# Fitting a minibinder to a restriction endonuclease

The target, a restriction endonuclease from the Terrabacteria group (possibly a single domain of it), posed a problem of mixed chemistry. Its binding site interleaved hydrophobic side chains with acids, lysines and exposed backbone, so a 76-residue minibinder had to cover greasy surface without stranding polar groups.

Target sequence: MGLFSKKKKDIHFEIVTGNDFEHIIAYYFQLTGAKKVEVSPPSNDGGKDVVFYEKKKKYIVECKKYTSQKIGRPKIQQFHSAIINENAAGGIFITTSYFTLAAIEYAQKHSIEIWDKDVLYTKLKKAKMNPRFHF

Starting binder: MSRNMRRALRLARRNPRLASRRLRRYMNGEADADADADADADAGGGSDSNFLSRLMTAYYNMPEDERRRFREALSQ

This is the structural model for those sequences.
Amino acid sequence: MGLFSKKKKDIHFEIVTGNDFEHIIAYYFQLTGAKKVEVSPPSNDGGKDVVFYEKKKKYIVECKKYTSQKIGRPKIQQFHSAIINENAAGGIFITTSYFTLAAIEYAQKHSIEIWDKDVLYTKLKKAKMNPRFHF
Amino acid sequence: MSRNMRRALRLARRNPRLASRRLRRYMNGEADADADADADADAGGGSDSNFLSRLMTAYYNMPEDERRRFREALSQ
């Protein structure tokens, strides 16, 4: 019996800060099979909130917990520079909001993966994660 | 059909002409010259202020074979 008979159930999270969001995202990647998942230290200059490995390739993640502010192209450009500076194989920009059309076009042109609110919530639900965001 | 394809189709049905026009501009490499602020997405404050952003994000994230089929559906 014991602990190992307990099925993974819907997990509820209270997400108050951007740091909470980064940790929930890191947990998502851990659950879905990523390796060496790490949240960057607070002293990091941004553009790299979470790091993980897949098939020995390095990926970086940027997380923006916004109520309604859209992510514009300049933030995607900064993230693009971070991907290059980290010698990462790729990157994912994740937000609880939406991207401007200019940001989407830039991300597509440079093969930068983006998760808006719709994509994010769908992925978290599929992983049985039920976050409650406080803005 | 992927969740992004379903999402894109649902959004496109709300304003098919706007969706088709925006997708054609994207396919032709036409960027808004002043689009960093993305004024048309925020301009109205209407009931659907994020329509084009959500549509294009869903389109970008679908598999290539689904992107092709989506484009064909909007052409008709």

All structures and effects on binding were computed rather than measured. Each candidate was made from, and compared with, the parent sequence, meaning the best design up to that point.

## 1. S20A

Binder S20, in helix 2, had no lasting contact with the target. The S20A variant was predicted to bind more weakly than the parent and was dropped. It could not be placed reliably on the target, and the contacts did not explain why.

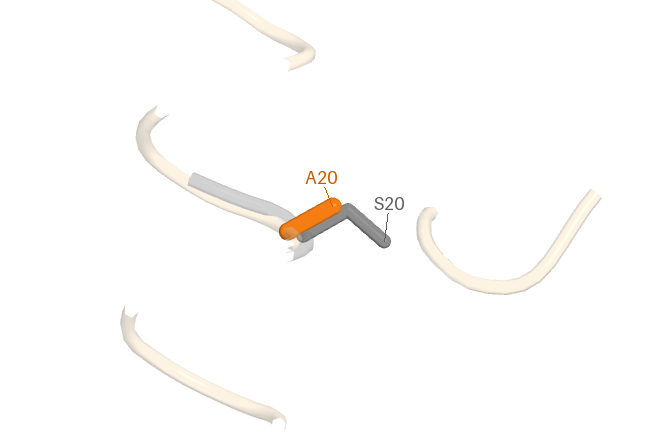
S20A laid onto the parent's pose, with the old side chain gray, the new one orange and no target residue (blue in other close-ups) near enough to draw. These views use one predicted model apiece and draw its polar contacts as dashes; a bond that most other predictions lack is treated as absent in the text.

## 2. Y60R

Binder Y60, in helix 4, hydrogen-bonded to the backbone of target A107 and I112 and lay against Q108, I112 and I114. With arginine there, the model gave a looser binder, which was set aside. Its pose was uncertain; a flexible, charged chain probably replaced the ring poorly beside the isoleucines.

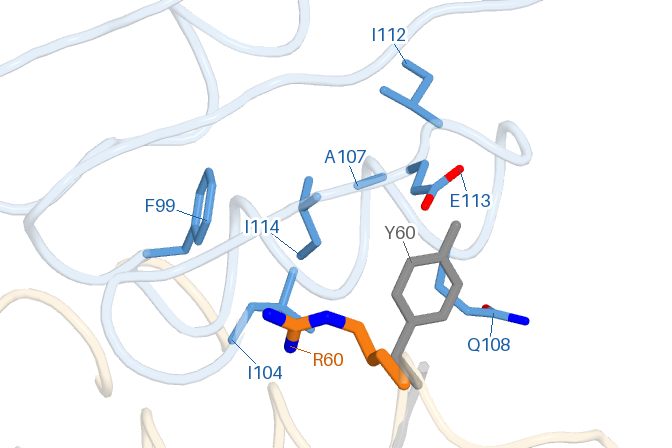
Y60R laid onto the parent's pose, near target A107, Q108, I112 and I114.

## 3. D38R

Binder D38, in helix 3, made no steady target contact. The computed verdict on D38R was impaired binding, and aspartate stayed. No dependable pose emerged, leaving the cause open.

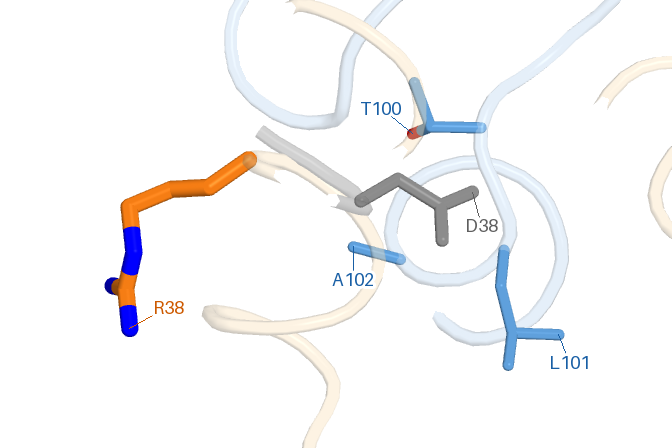
D38R with target T100, L101 and A102.

## 4. N61Y

Binder N61, in helix 4, hydrogen-bonded to the backbone of target I114. Predicted binding increased with N61Y, which became the parent sequence. The tyrosine bonded to the backbone of target Q108 and I112 and rested against Q108 and I114, apparently satisfying both polar and hydrophobic surface. The pose shifted: binder S53 replaced N50 as a hydrogen-bond partner of target K70, while binder R22 lost its salt bridge to target E105 and binder L52 left target L101.

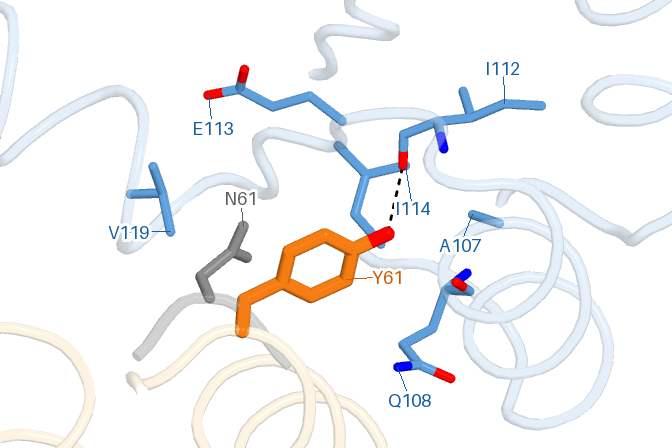
N61Y with target Q108, I112, I114 and neighbors.

## 5. R3E

Binder R3, in helix 1, touched target T122 but sat near the like charge of K126. R3E read as a probable gain in predicted affinity and was carried forward. Glutamate kept the T122 contact, and binder L52 returned to target L101. Relief of charge repulsion was the likely benefit.

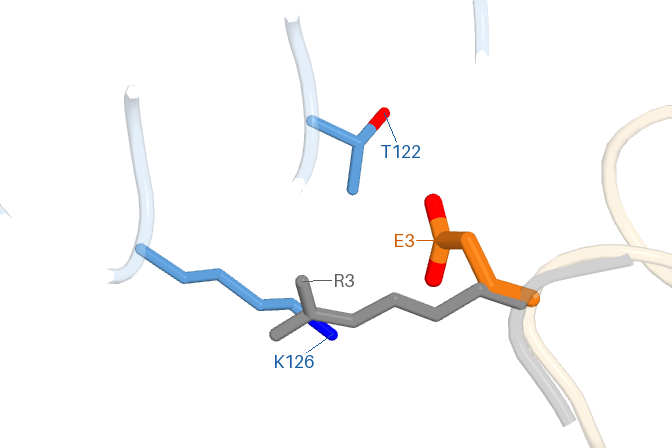
R3E with target T122 and K126.

## 6. N50L

Binder N50, in helix 4, leaned on target Y98. The N50L variant was a weaker binder in the model and was discarded. Leucine still met Y98, and binder S49 gained a hydrogen bond to target K70, but binder D36 lost its bonds to the backbone of target L101 and A102. A polar residue may have better suited this spot beside a lysine.

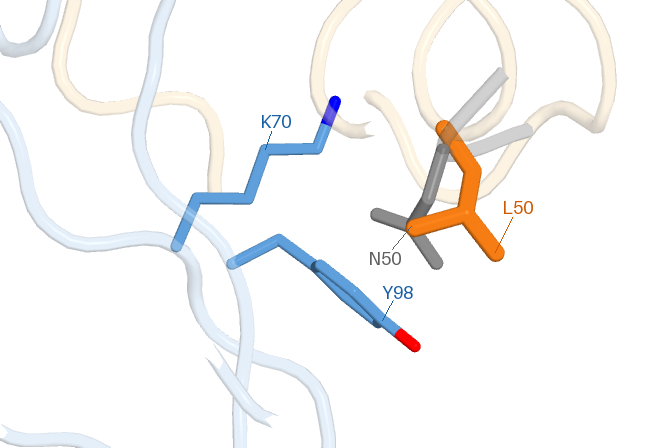
N50L with target K70 and Y98.

## 7. Y61Q

Binder Y61 contacted target Q108 and I114 and bonded to the backbone of Q108 and I112. Glutamine was expected to give a looser complex, so tyrosine remained. Q61 touched I114 and bonded to its backbone, much like the original asparagine, but lost Q108 and I112. The ring's reach and surface seemed to matter.

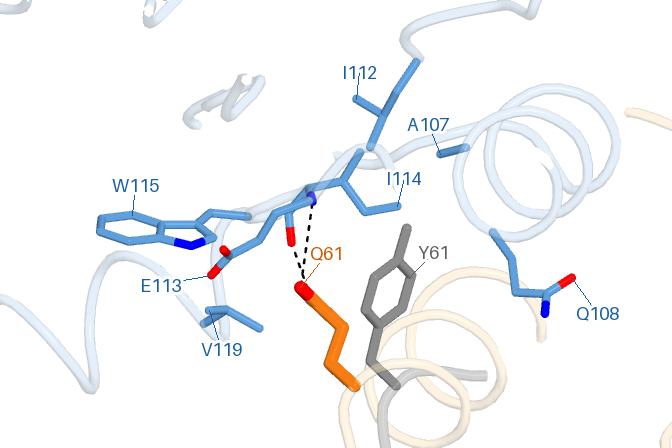
Y61Q with target Q108, I112, I114 and neighbors.

## 8. R54L

Binder R54, in helix 4, lay against target Y98 and formed a salt bridge with D118. The modelled verdict on R54L was severely impaired binding, and it was rejected. The pose became unreliable, plausibly because leucine could not pair with the aspartate.

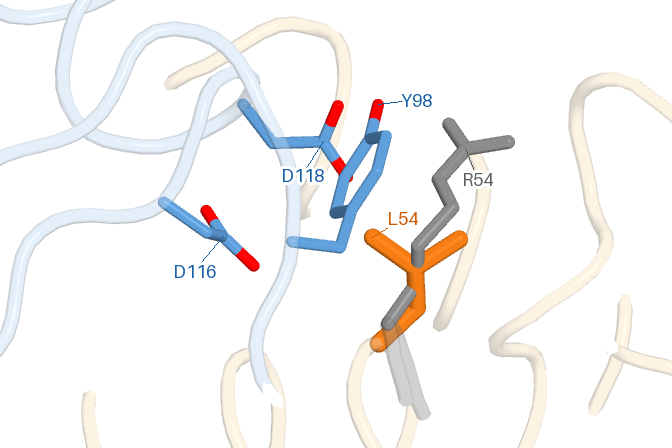
R54L laid onto the parent's pose, near target Y98, D116 and D118.

## 9. E3Q/R22Q/R54K

Binder E3 touched target T122, R22 in helix 2 grazed target L101, and R54 engaged target Y98 and D118. Predicted binding fell sharply with E3Q/R22Q/R54K, and the parent stood. No trustworthy pose was found. Lysine may have imitated arginine poorly, but no single substitution could be blamed.

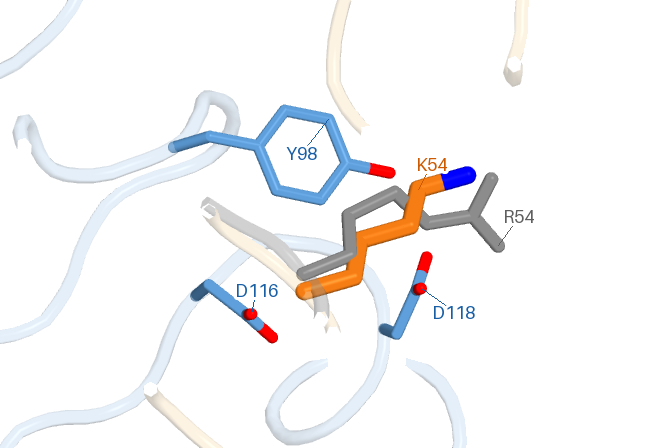
R54K with target Y98, D116 and D118.

## 10. Y26L

Binder Y26, in helix 2, had initially hydrogen-bonded to target Q108 but no longer made steady contact. Y26L came out as a probable gain in computed affinity and joined the parent sequence. Leucine also stayed clear of the target, while binder D36 gained contact with target T100. The effect was presumably indirect.

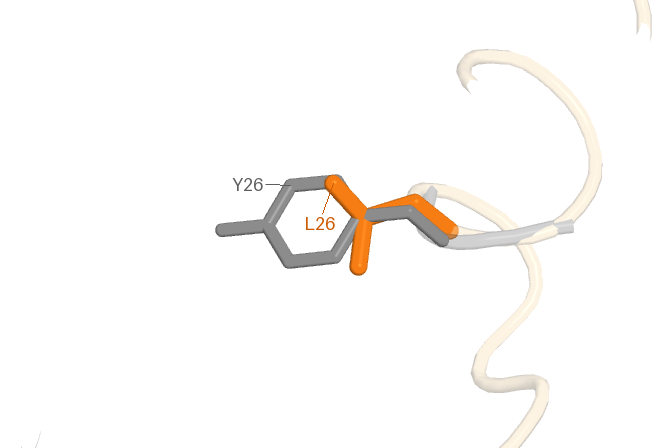
Y26L, with no target residue near enough to draw.

## 11. N4M

Binder N4, in helix 1, only brushed target V119. The N4M variant was predicted to be weaker and was not kept. Methionine settled against V119, but binder R7 lost that contact and binder D32 left target L101 and E105. The new contact apparently cost more than it supplied.

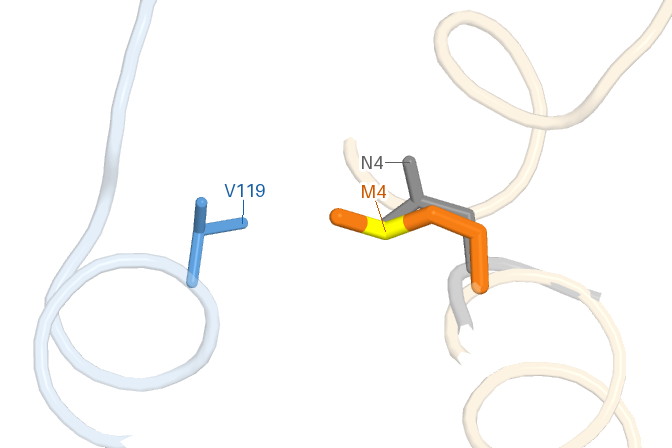
N4M with target V119.

## 12. R22K

Binder R22 made glancing contact with target L101. With R22K, the modelled complex was about as tight as before, and the parent was unchanged. Lysine kept the charge and the light touch, which probably made it an adequate replacement, although binder D32 and D36 lost contacts with target L101, E105 and T100.

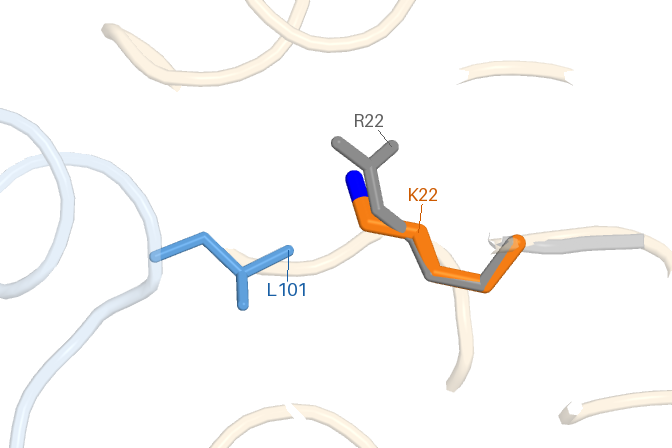
R22K with target L101.

## 13. N50T

Binder N50 still rested on target Y98. The computed verdict on N50T was roughly equivalent binding, so it was not adopted. Threonine kept Y98 and added a hydrogen bond to target K70, a gain perhaps offset by the same D32 and D36 losses seen with R22K.

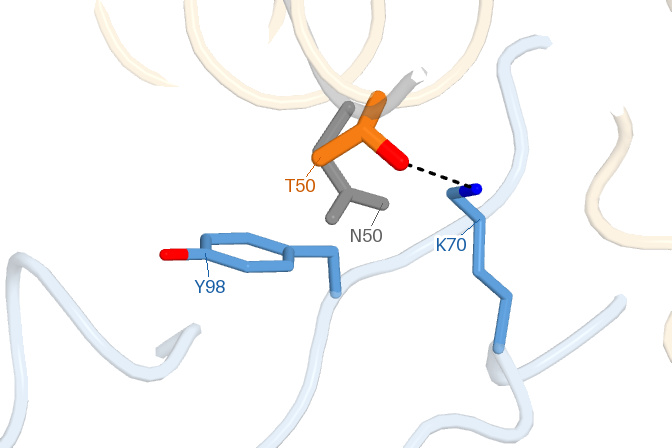
N50T with target K70 and Y98.

## 14. S20A/D48E/Y61N

Binder S20 and D48 (helix 4) lacked steady target contacts, whereas Y61 engaged target Q108, I112 and I114. Predicted binding dropped steeply with S20A/D48E/Y61N, and the candidate was abandoned. The pose shifted, A20 and E48 found no partners, and N61 merely skimmed Q108. Losing the tyrosine was a likely contributor, though S20A had also fared worse alone.

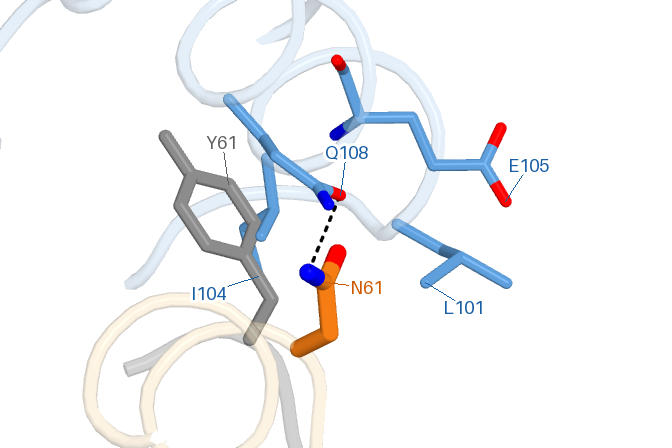
Y61N with the old binder laid onto the new pose, near target L101, I104, E105 and Q108.

## 15. R22K/D38Q/N50T

Binder R22 grazed target L101, D38 had no steady partner, and N50 touched target Y98. Together, R22K/D38Q/N50T gave a probable gain in predicted affinity and became the parent sequence. K22 still grazed L101, and T50 added its bond to target K70. Q38 lay against target T100 and L101 and bonded to the L101 backbone.

Elsewhere, binder D42 and S49 engaged target K70 and binder A35 met target A102, while the D32 and D36 contacts lapsed. Since R22K and N50T were each about neutral, glutamine may have made the difference, but it was never tested alone.

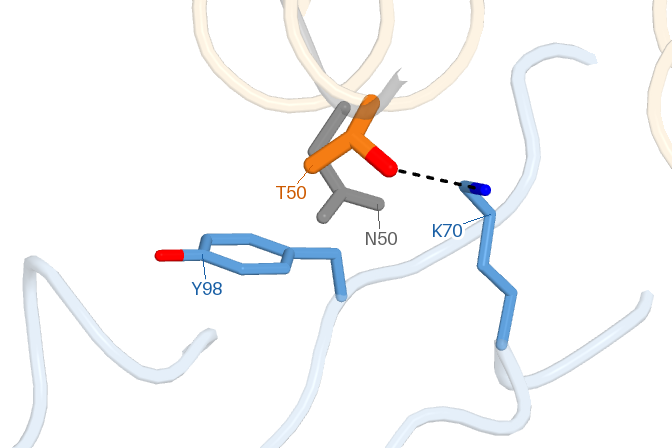
N50T, one of this candidate's substitutions, with target K70 and Y98.

## 16. K22L

Binder K22 had only marginal contact with target L101. The K22L variant was predicted to be a far weaker binder, and lysine was retained. Leucine made no steady contact. Binder M56 gained target I104 and E105, but binder E3 lost its salt bridge with target K126 and binder R7 left target V119. Positive charge at position 22 may have helped orient the binder, though its own contacts did not explain so large a loss.

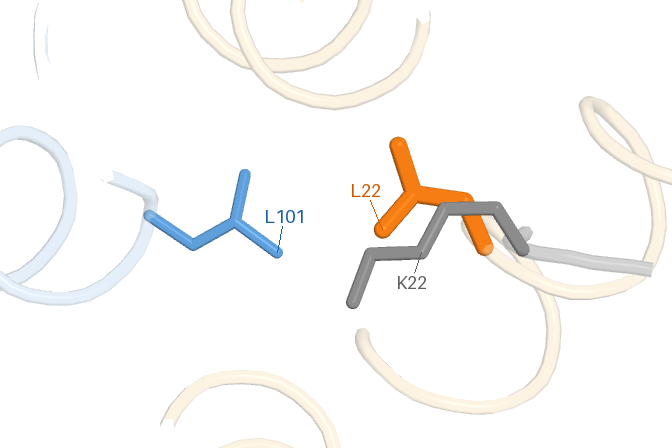
K22L with target L101.

## 17. A35G

Binder A35, in helix 3, nestled against target A102. With glycine there, the model gave a looser binder, which was not kept. G35 formed a backbone-to-backbone hydrogen bond with A102, but binder Q38 lost its T100 contact and its bond to the target L101 backbone. Removing the methyl group probably loosened this stretch of helix.

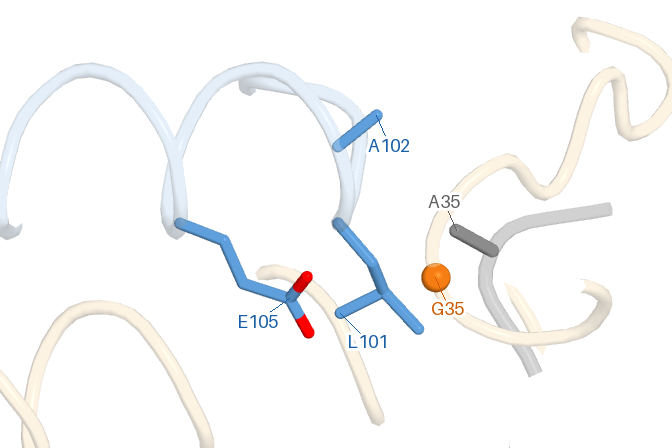
A35G with target L101, A102 and E105.

## What the predictions favor

The best design was candidate 15, carrying R3E/R22K/Y26L/D38Q/N50T/N61Y. It had a confidently modelled interface and was predicted to bind far better than the starting binder.

Final binder: MSENMRRALRLARRNPRLASRKLRRLMNGEADADADAQADADAGGGSDSTFLSRLMTAYYYMPEDERRRFREALSQ

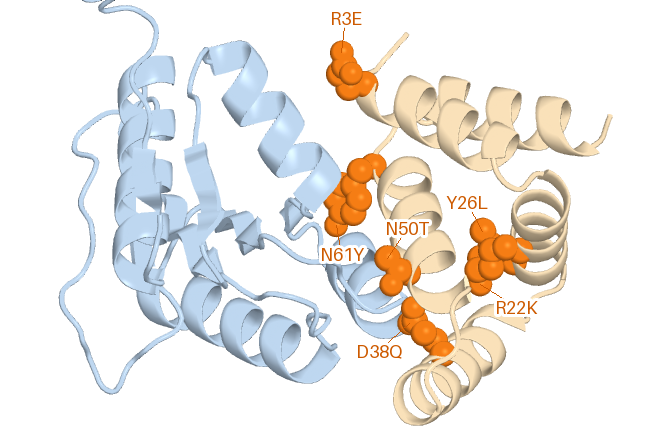
The final complex, with the target pale blue, the binder pale orange and side chains that differ from the start as orange spheres.

Binder helix 4 carried most of the interface. The predictions favor tyrosine at 61, reaching target I114 and the Q108 and I112 backbone, and tyrosine at 60, which ended up against target I104, E105 and Q108. They favor arginine at 54 for target Y98 and D118, and a small polar residue at 50 between Y98 and K70. Binder L52 and M56 covered target L101, S53 bonded to the F99 backbone, and T57 met I114 and D116, although these were never varied.

Around that core, the predictions favor an acid at binder position 3 facing target K126, with R7 left free to reach D118, V119 and T122. They also favor a basic residue at 22, leucine at 26, alanine at 35 and, in combination with K22 and T50, glutamine at 38. They disfavor leucine at 22, 50 or 54, arginine at 38 or 60, amides at 61, methionine at 4, alanine at 20 and glycine at 35.